# Fitting a minibinder to a nuclear transport factor 2 family protein

The starting design is a 71-residue minibinder that lays two helices and a loop against its target, a nuclear transport factor 2 family protein from Actinomycetes. All structures and binding effects described here are computed predictions, not measurements.

Target sequence: MTQNAAVQIATAYFEAWTSKNVDKAAEFLTEDVVITAPNGTFKGHDGFHAFMDGFVKMLTGVSDFTIFGDDTIAVAWYDTHLQPVPSLVAGERVTVTDGKISRIDITFDQMPLAQAFGGAAPAHDARDATS

Starting binder sequence: PPLPGLSEDLTEEDADIVHEGYIEFIRNSAKAQGTEEAWAEYRRRKAAGERFHPLMRAEARRLLRLRRARQ

In silico complex, binder last:
């Protein structure tokens, strides 16, 4: 039966998007899902695609995937491999409502990604310089 | 076999796809945030036109090899 249902659902969700099947990953989400990430808040399936479609074009793999949780909450820790950012560690809390993911809360450091594409010093430093 | 997600066969076409992905990612981030600061960052990155550089690809492979050696 569905022991730790949120862990099972979140794991299937992770397998889908790490395979770059964003449409399949979306099937695990409620219509009103809320995704909170360092780069913004994204809502609904349209918001999910807005977050994921560009991201998966950069994605080359995931390793060190660890997940714990219960029937309603799953928390995952994993190393995301992107080109040219070979290691971008992420923490992700998944909340399940009525058998689907209704909330995703993600954290990761945005600096390595910004720097990898020829970025200047962090915008924080640039704003300070102009102030 | 190499570490997951890094390919020694990265082509210029692959670099273009990755760059387009990054630009799409930050554009949608700016839309989600809705702030002038976020839109300015998107415009700055898009105007710079900088792509995943071959040297950064080599550096990414080097870092993955170092990470693998620690495992």
């Amino acid at each position: 039966m569905t022991q730790n249902a949120a862990v099972q659902i979140a794991t299937a969700y992770f397998e889908a998007w790490t395979s770059k099947n964003v449409d399949k990953a979306a099937e695990f989400l409620t219509e009103d899902v809320v995704i909170t990430a360092p780069n913004g808040t994204f809502k609904g399936h349209d918001g999910f695609h807005a977050f994921m479609d560009g991201f998966v074009k950069m994605l080359t793999g995931v390793s060190d995937f660890t997940i714990f949780g219960d029937d309603t909450i799953a928390v995952a820790w994993y190393d995301t491999h992107l080109q040219p950012v070979p290691s971008l560690v992420a923490g992700e809390r998944v909340t399940v409502t009525d058998g689907k993911i209704s909330r995703i809360d993600i954290t990761f450091d945005q600096m390595p990604l910004a720097q990898a594409f020829g970025g200047a010093a962090p915008a924080h430093d640039a704003r300070d310089a102009t102030s | 076999p190499p570490l997951p997600g890094l390919s020694e066969d990265l082509t210029e076409e692959d670099a273009d796809i990755v760059h387009e992905g990054y630009i799409e990612f930050i554009r949608n981030s700016a839309k989600a945030q809705g702030t002038e600061e976020a839109w300015a960052e998107y415009r700055r990155r898009k105007a710079a036109g900088e792509r995943f550089h071959p040297l950064m690809r080599a550096e990414a492979r080097r870092l993955l090899r170092l990470r693998r050696a620690r495992q």

Helix 1 supplies most of the interface. Its Val18, Tyr22 and Phe25 cover a hydrophobic target surface that includes Phe51, Phe55, Met58, Leu113 and Phe117. Binder Glu24 forms a salt bridge with target Lys57, while binder Asn28, Ser29 and Gln33 contribute hydrogen bonds. Helix 2 reaches the target around Pro84 and Ala116.

Each trial makes one or more replacements in the incumbent, the best binder design so far, and is judged against it.

## The two helices and their contacts

Trial 1 combines p.Ala60Thr and p.Leu64Phe in helix 2 and is predicted to be deleterious. Binder Ala60 rests against target Pro84, whereas Leu64 has no consistent partner. The variant cannot be placed reliably, so its contacts are unknown. A branched threonine may crowd the target loop, but either replacement could be responsible.

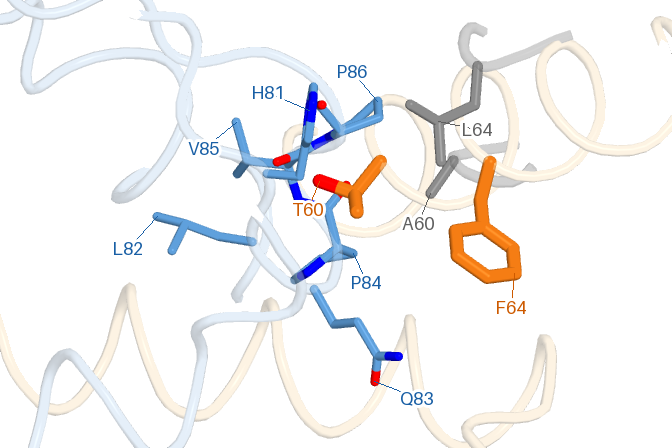
Replacements p.Ala60Thr and p.Leu64Phe are laid onto the earlier pose near target Gln83, Pro84 and Pro86, with old side chains gray, new ones orange and target residues blue. These views use one predicted model apiece and draw its polar contacts as dashes; some don't hold up in repeat predictions, and the text doesn't count them.

In trial 2, p.Tyr22Ile lowers predicted affinity. The binder's tyrosine lies against target Met58, Leu113 and Phe117, and with isoleucine no dependable binding arrangement emerges. Hydrophobicity alone seems insufficient here: a shorter, branched side chain probably cannot cover the surface that a flat ring spans.

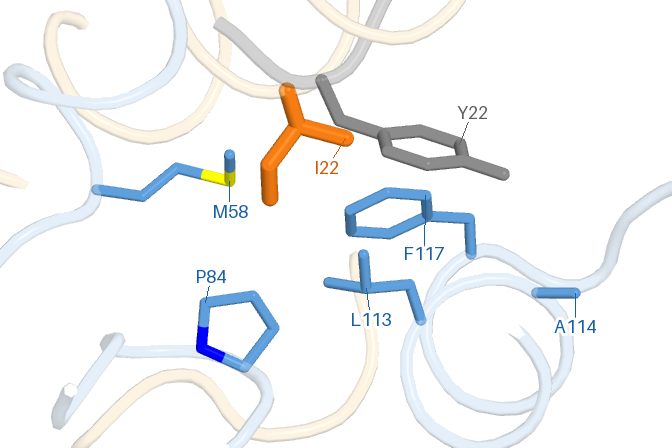
Replacement p.Tyr22Ile is shown with target Met58, Leu113 and Phe117.

Trial 3 pairs p.Val18Ile with p.Met56Trp, and the modelled interface deteriorates. Val18 in helix 1 meets target Gln83 and Phe117, while Met56 in helix 2 meets target Ala116. Both replacements add bulk where the proteins already touch, so crowding is plausible, although the variant's position is too uncertain to confirm it.

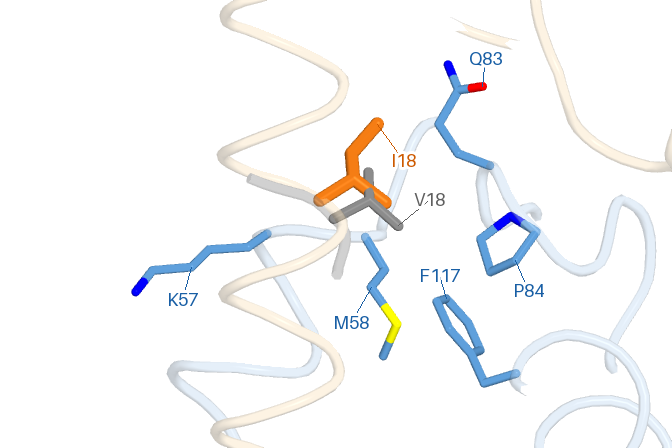
Replacement p.Val18Ile is shown among target Met58, Gln83 and Phe117.

Trial 4, p.Glu37Arg in helix 2, is expected to hurt. The binder's glutamate contacts target Arg127, so the replacement puts a positive charge where a negative one faces an arginine. Repulsion is a reasonable inference, though there is no trustworthy model of the new contacts.

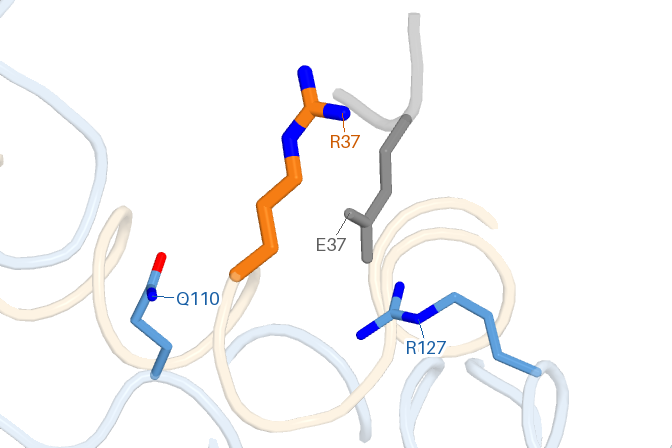
Replacement p.Glu37Arg is laid onto the earlier pose beside target Gln110 and Arg127.

Trial 5 introduces p.Ile17Val and p.Glu50Leu, which together are predicted to be neutral. In helix 1, valine keeps isoleucine's contact with target Lys57. In helix 2, Glu50 only grazes the target from Phe117 to Gly119, and leucine settles against Gly118. Meanwhile, binder Leu63 loses target Pro86. These peripheral changes may cancel or simply matter little, and neither replacement is kept.

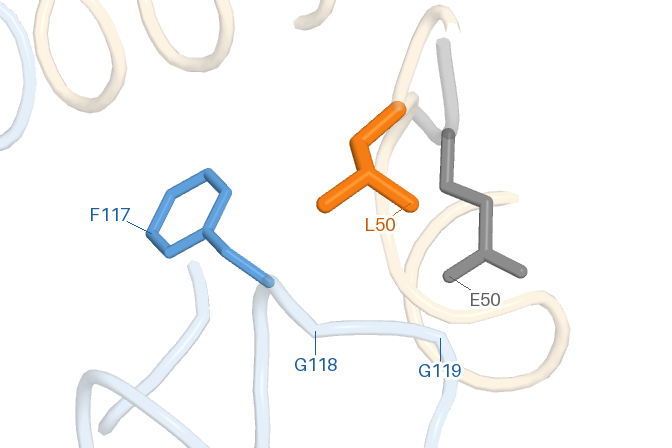
Replacement p.Glu50Leu appears with target Phe117, Gly118 and Gly119.

With p.Ala32Ile and p.Phe52Tyr, the variant of trial 6 is expected to be a weaker binder. Ala32 in helix 1 sits against target Phe42, and Phe52 in helix 2 against target Gln83 and Pro84. The new complex is poorly defined. Isoleucine may be too large, or tyrosine's hydroxyl may be buried without a partner, and the trial cannot separate these possibilities.

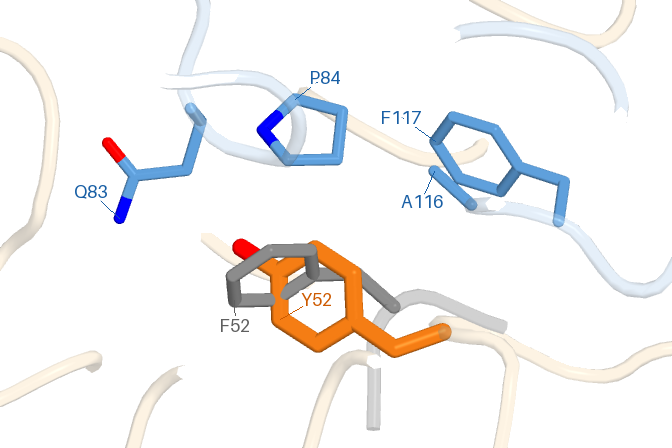
Replacement p.Phe52Tyr appears with target Gln83, Pro84, Ala116 and Phe117.

In trial 7, p.Glu50Gly and p.Ala60Gly leave predicted affinity about the same. Binder Gly50 just brushes target Phe117, Gly60 gives up alanine's contact with target Pro84, and binder Leu63 again parts from target Pro86. These helix 2 contacts therefore look dispensable, even when exchanged for glycine, which usually destabilizes helices. The incumbent stays.

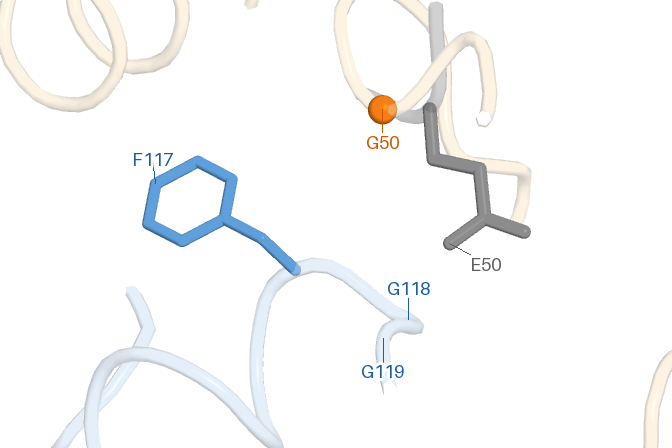
Replacement p.Glu50Gly is drawn beside target Phe117, Gly118 and Gly119.

## The binding face of helix 1

Trial 8 makes p.Tyr22Arg and p.Ala32Tyr, a combination predicted to be deleterious. No reliable placement is found, so any explanation rests on the old contacts. Arginine would bring charge to the nonpolar patch of target Met58, Leu113 and Phe117, while tyrosine would need much more room than alanine beside target Phe42. Either could disrupt the fit.

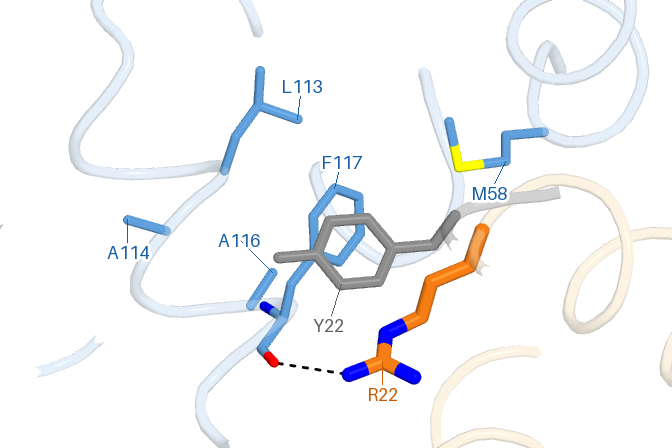
Replacement p.Tyr22Arg is drawn with target Met58, Leu113 and Phe117.

Trial 9 joins p.Tyr22Ile to p.Leu64Gln, and predicted affinity is lower. The ring facing target Met58, Leu113 and Phe117 is removed, and the binder's position becomes uncertain. Trial 2 shows that p.Tyr22Ile alone can do this. Glutamine at binder position 64, where leucine has no lasting target contact, does not rescue it.

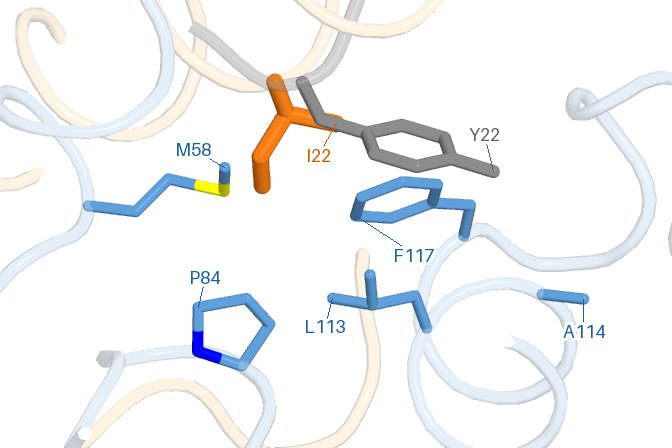
Replacement p.Tyr22Ile is seen near target Met58, Leu113 and Phe117.

The modelled interface deteriorates in trial 10, under p.Asn28Arg. Binder Asn28 touches target Ala50 and hydrogen bonds to its backbone. Such bonds demand a particular distance and direction, which the much longer arginine probably cannot reproduce, though its contacts cannot be assigned. The starting design is still the incumbent.

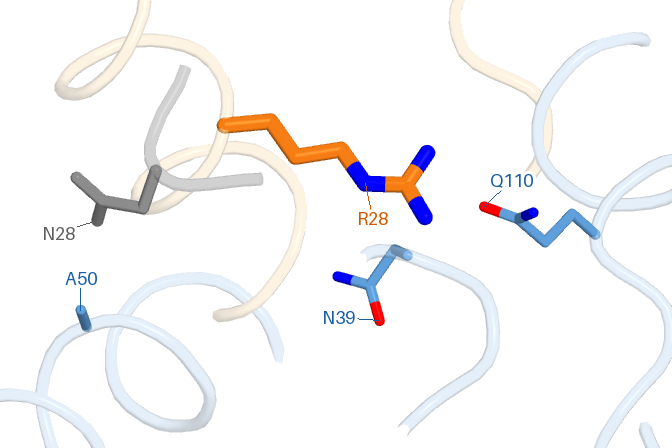
Replacement p.Asn28Arg is laid onto the earlier pose near target Asn39, Ala50 and Gln110.

## Around target Gln83, Phe117 and Lys57

Trial 11 combines p.Leu10Phe with p.Arg45Val, and the modelled interface improves greatly. In the binder's loop, Phe10 lies against target Gln83, as leucine does before it. In helix 2, Arg45 touches target Ala114 and hydrogen bonds to its backbone, whereas valine makes no persistent contact.

The binder also shifts. Its Leu6 now meets target Pro84, and its Ser7 hydrogen bonds to target Gln83. Binder Phe25, Met56 and Leu63 lose their respective contacts with target Asn39, Ala116 and Pro86. The broad ring may seat the loop better, or releasing the arginine may let the binder settle differently. Neither replacement can be credited alone, and both pass into the new incumbent.

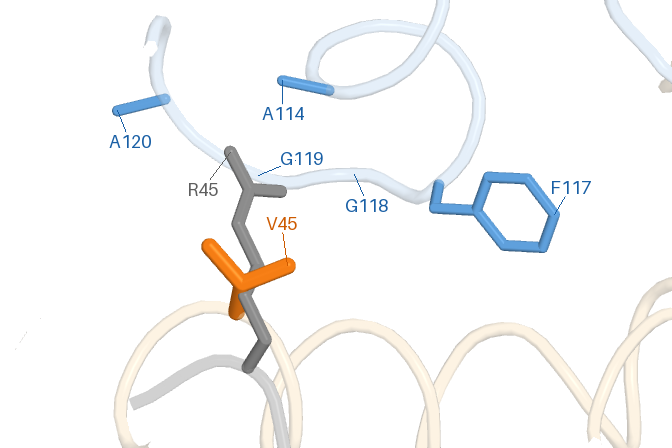
Replacement p.Arg45Val is shown with target Ala114, Phe117 and Gly118.

Trial 12, p.Tyr22Phe, is predicted to be neutral. Phenylalanine retains target Met58 and Phe117, but both it and binder Phe25 lose target Leu113. Binder Glu20 gains a salt bridge with target Lys57. Set beside the isoleucine result, this suggests that the ring matters more than its hydroxyl. The incumbent keeps Tyr22.

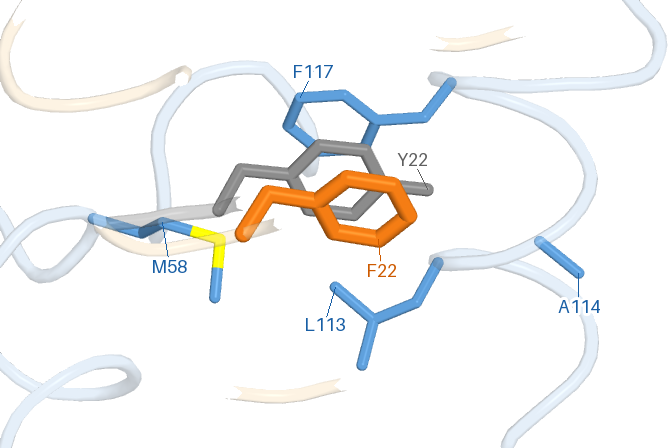
Replacement p.Tyr22Phe appears among target Met58, Leu113 and Phe117.

In trial 13, p.Ile17Glu is expected neither to help nor to hurt. Glutamate lies against target Lys57 just as isoleucine does, with no salt bridge appearing despite the opposite charges. Together with the earlier valine, it marks this helix 1 position as apparently tolerant. The replacement is not carried forward.

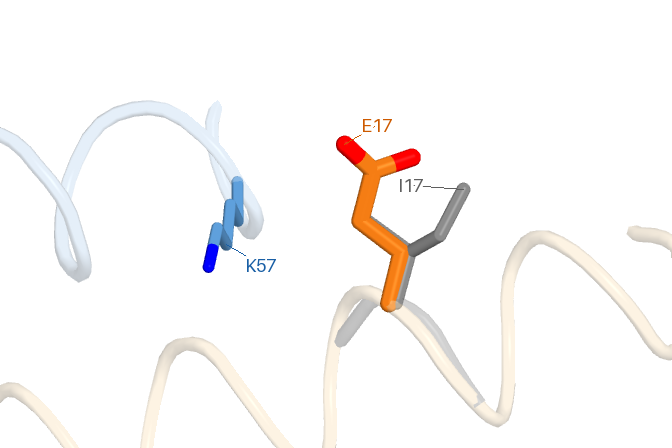
Replacement p.Ile17Glu is shown beside target Lys57.

Trial 14 makes p.Phe10Met in the loop, and predicted affinity is far lower. Both side chains touch target Gln83, so the contacts alone do not explain the drop. A rigid ring may support the loop better than flexible methionine or the original leucine. This argues for keeping Phe10, but leaves the contribution of binder Val45 unresolved.

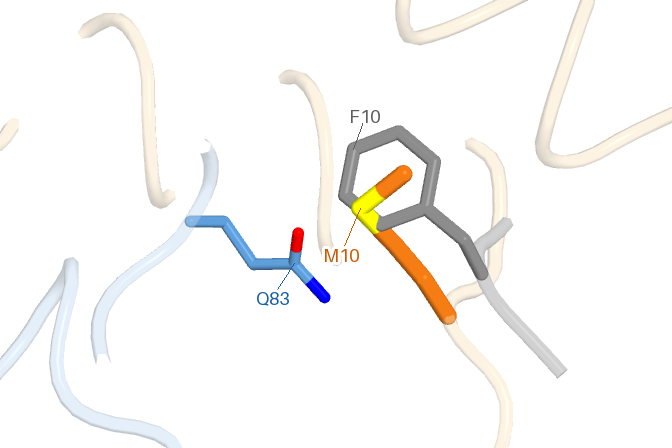
Replacement p.Phe10Met is shown beside target Gln83.

## Helix 2 opposite target Phe117

With p.Gly49Trp, trial 15 yields what is expected to be a much weaker binder. Glycine only skims target Phe117, whereas tryptophan packs against it. Added contact is thus no guarantee of a better design: the large indole may need more room than this site offers, disturbing the neighbouring packing. Gly49 stays in the incumbent.

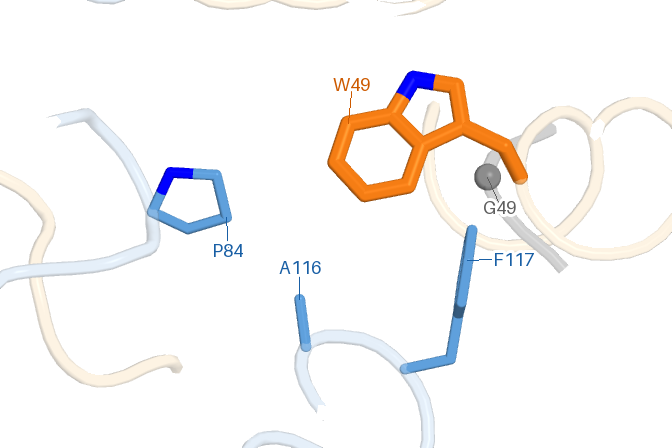
Replacement p.Gly49Trp is drawn with target Pro84, Ala116 and Phe117.

Trial 16, p.Gly49Ala, is predicted to be beneficial. Alanine, like glycine, makes only glancing contact with target Phe117, so no new interaction accounts for the gain. Alanine favors helical structure and may steady helix 2 without the bulk of tryptophan. The replacement is kept.

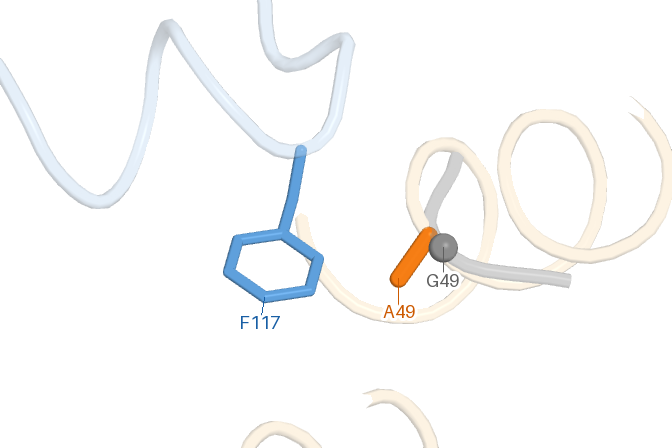
Replacement p.Gly49Ala is drawn with target Phe117.

## The interface as a whole

The best design overall carries p.Leu10Phe, p.Arg45Val and p.Gly49Ala. Its predicted affinity is far higher than that of the starting design, and its interface is modelled with confidence.

Final binder sequence: PPLPGLSEDFTEEDADIVHEGYIEFIRNSAKAQGTEEAWAEYRRVKAAAERFHPLMRAEARRLLRLRRARQ

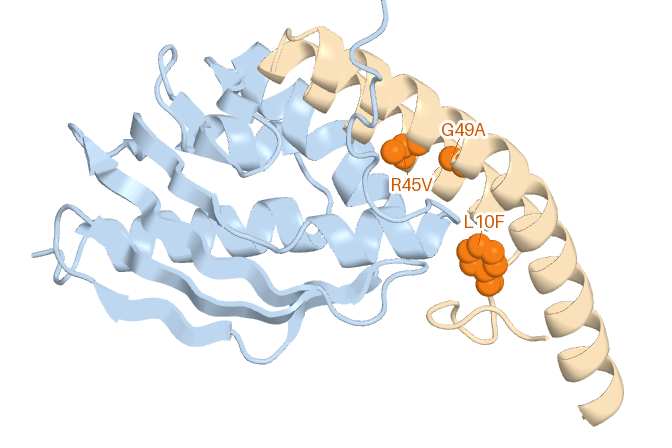
The whole final complex is shown with the target pale blue, the binder pale orange and the side chains that differ from the start as orange spheres.

The predictions favor a hydrophobic centre on helix 1, with Val18, Phe25 and either tyrosine or phenylalanine at position 22 covering the target surface around Phe55, Met58, Leu113 and Phe117. Polar contacts border it, including binder Glu24 with target Lys57, binder Ser29 and Gln33 with target Asn39, and the short amide of binder Asn28 with the backbone of target Ala50. They also favor Phe10 in a binder loop that meets target Gln83 and Pro84, accompanied by Val45 and a small, helix-forming alanine at position 49.

Binder positions 17 and 50 appear permissive. The choices the predictions disfavor are isoleucine at 22, methionine at 10, arginine at 28 or 37, and tryptophan at 49. Extra bulk at binder positions 18, 32, 52, 56 and 60 also calls for caution, although that evidence comes only from paired replacements.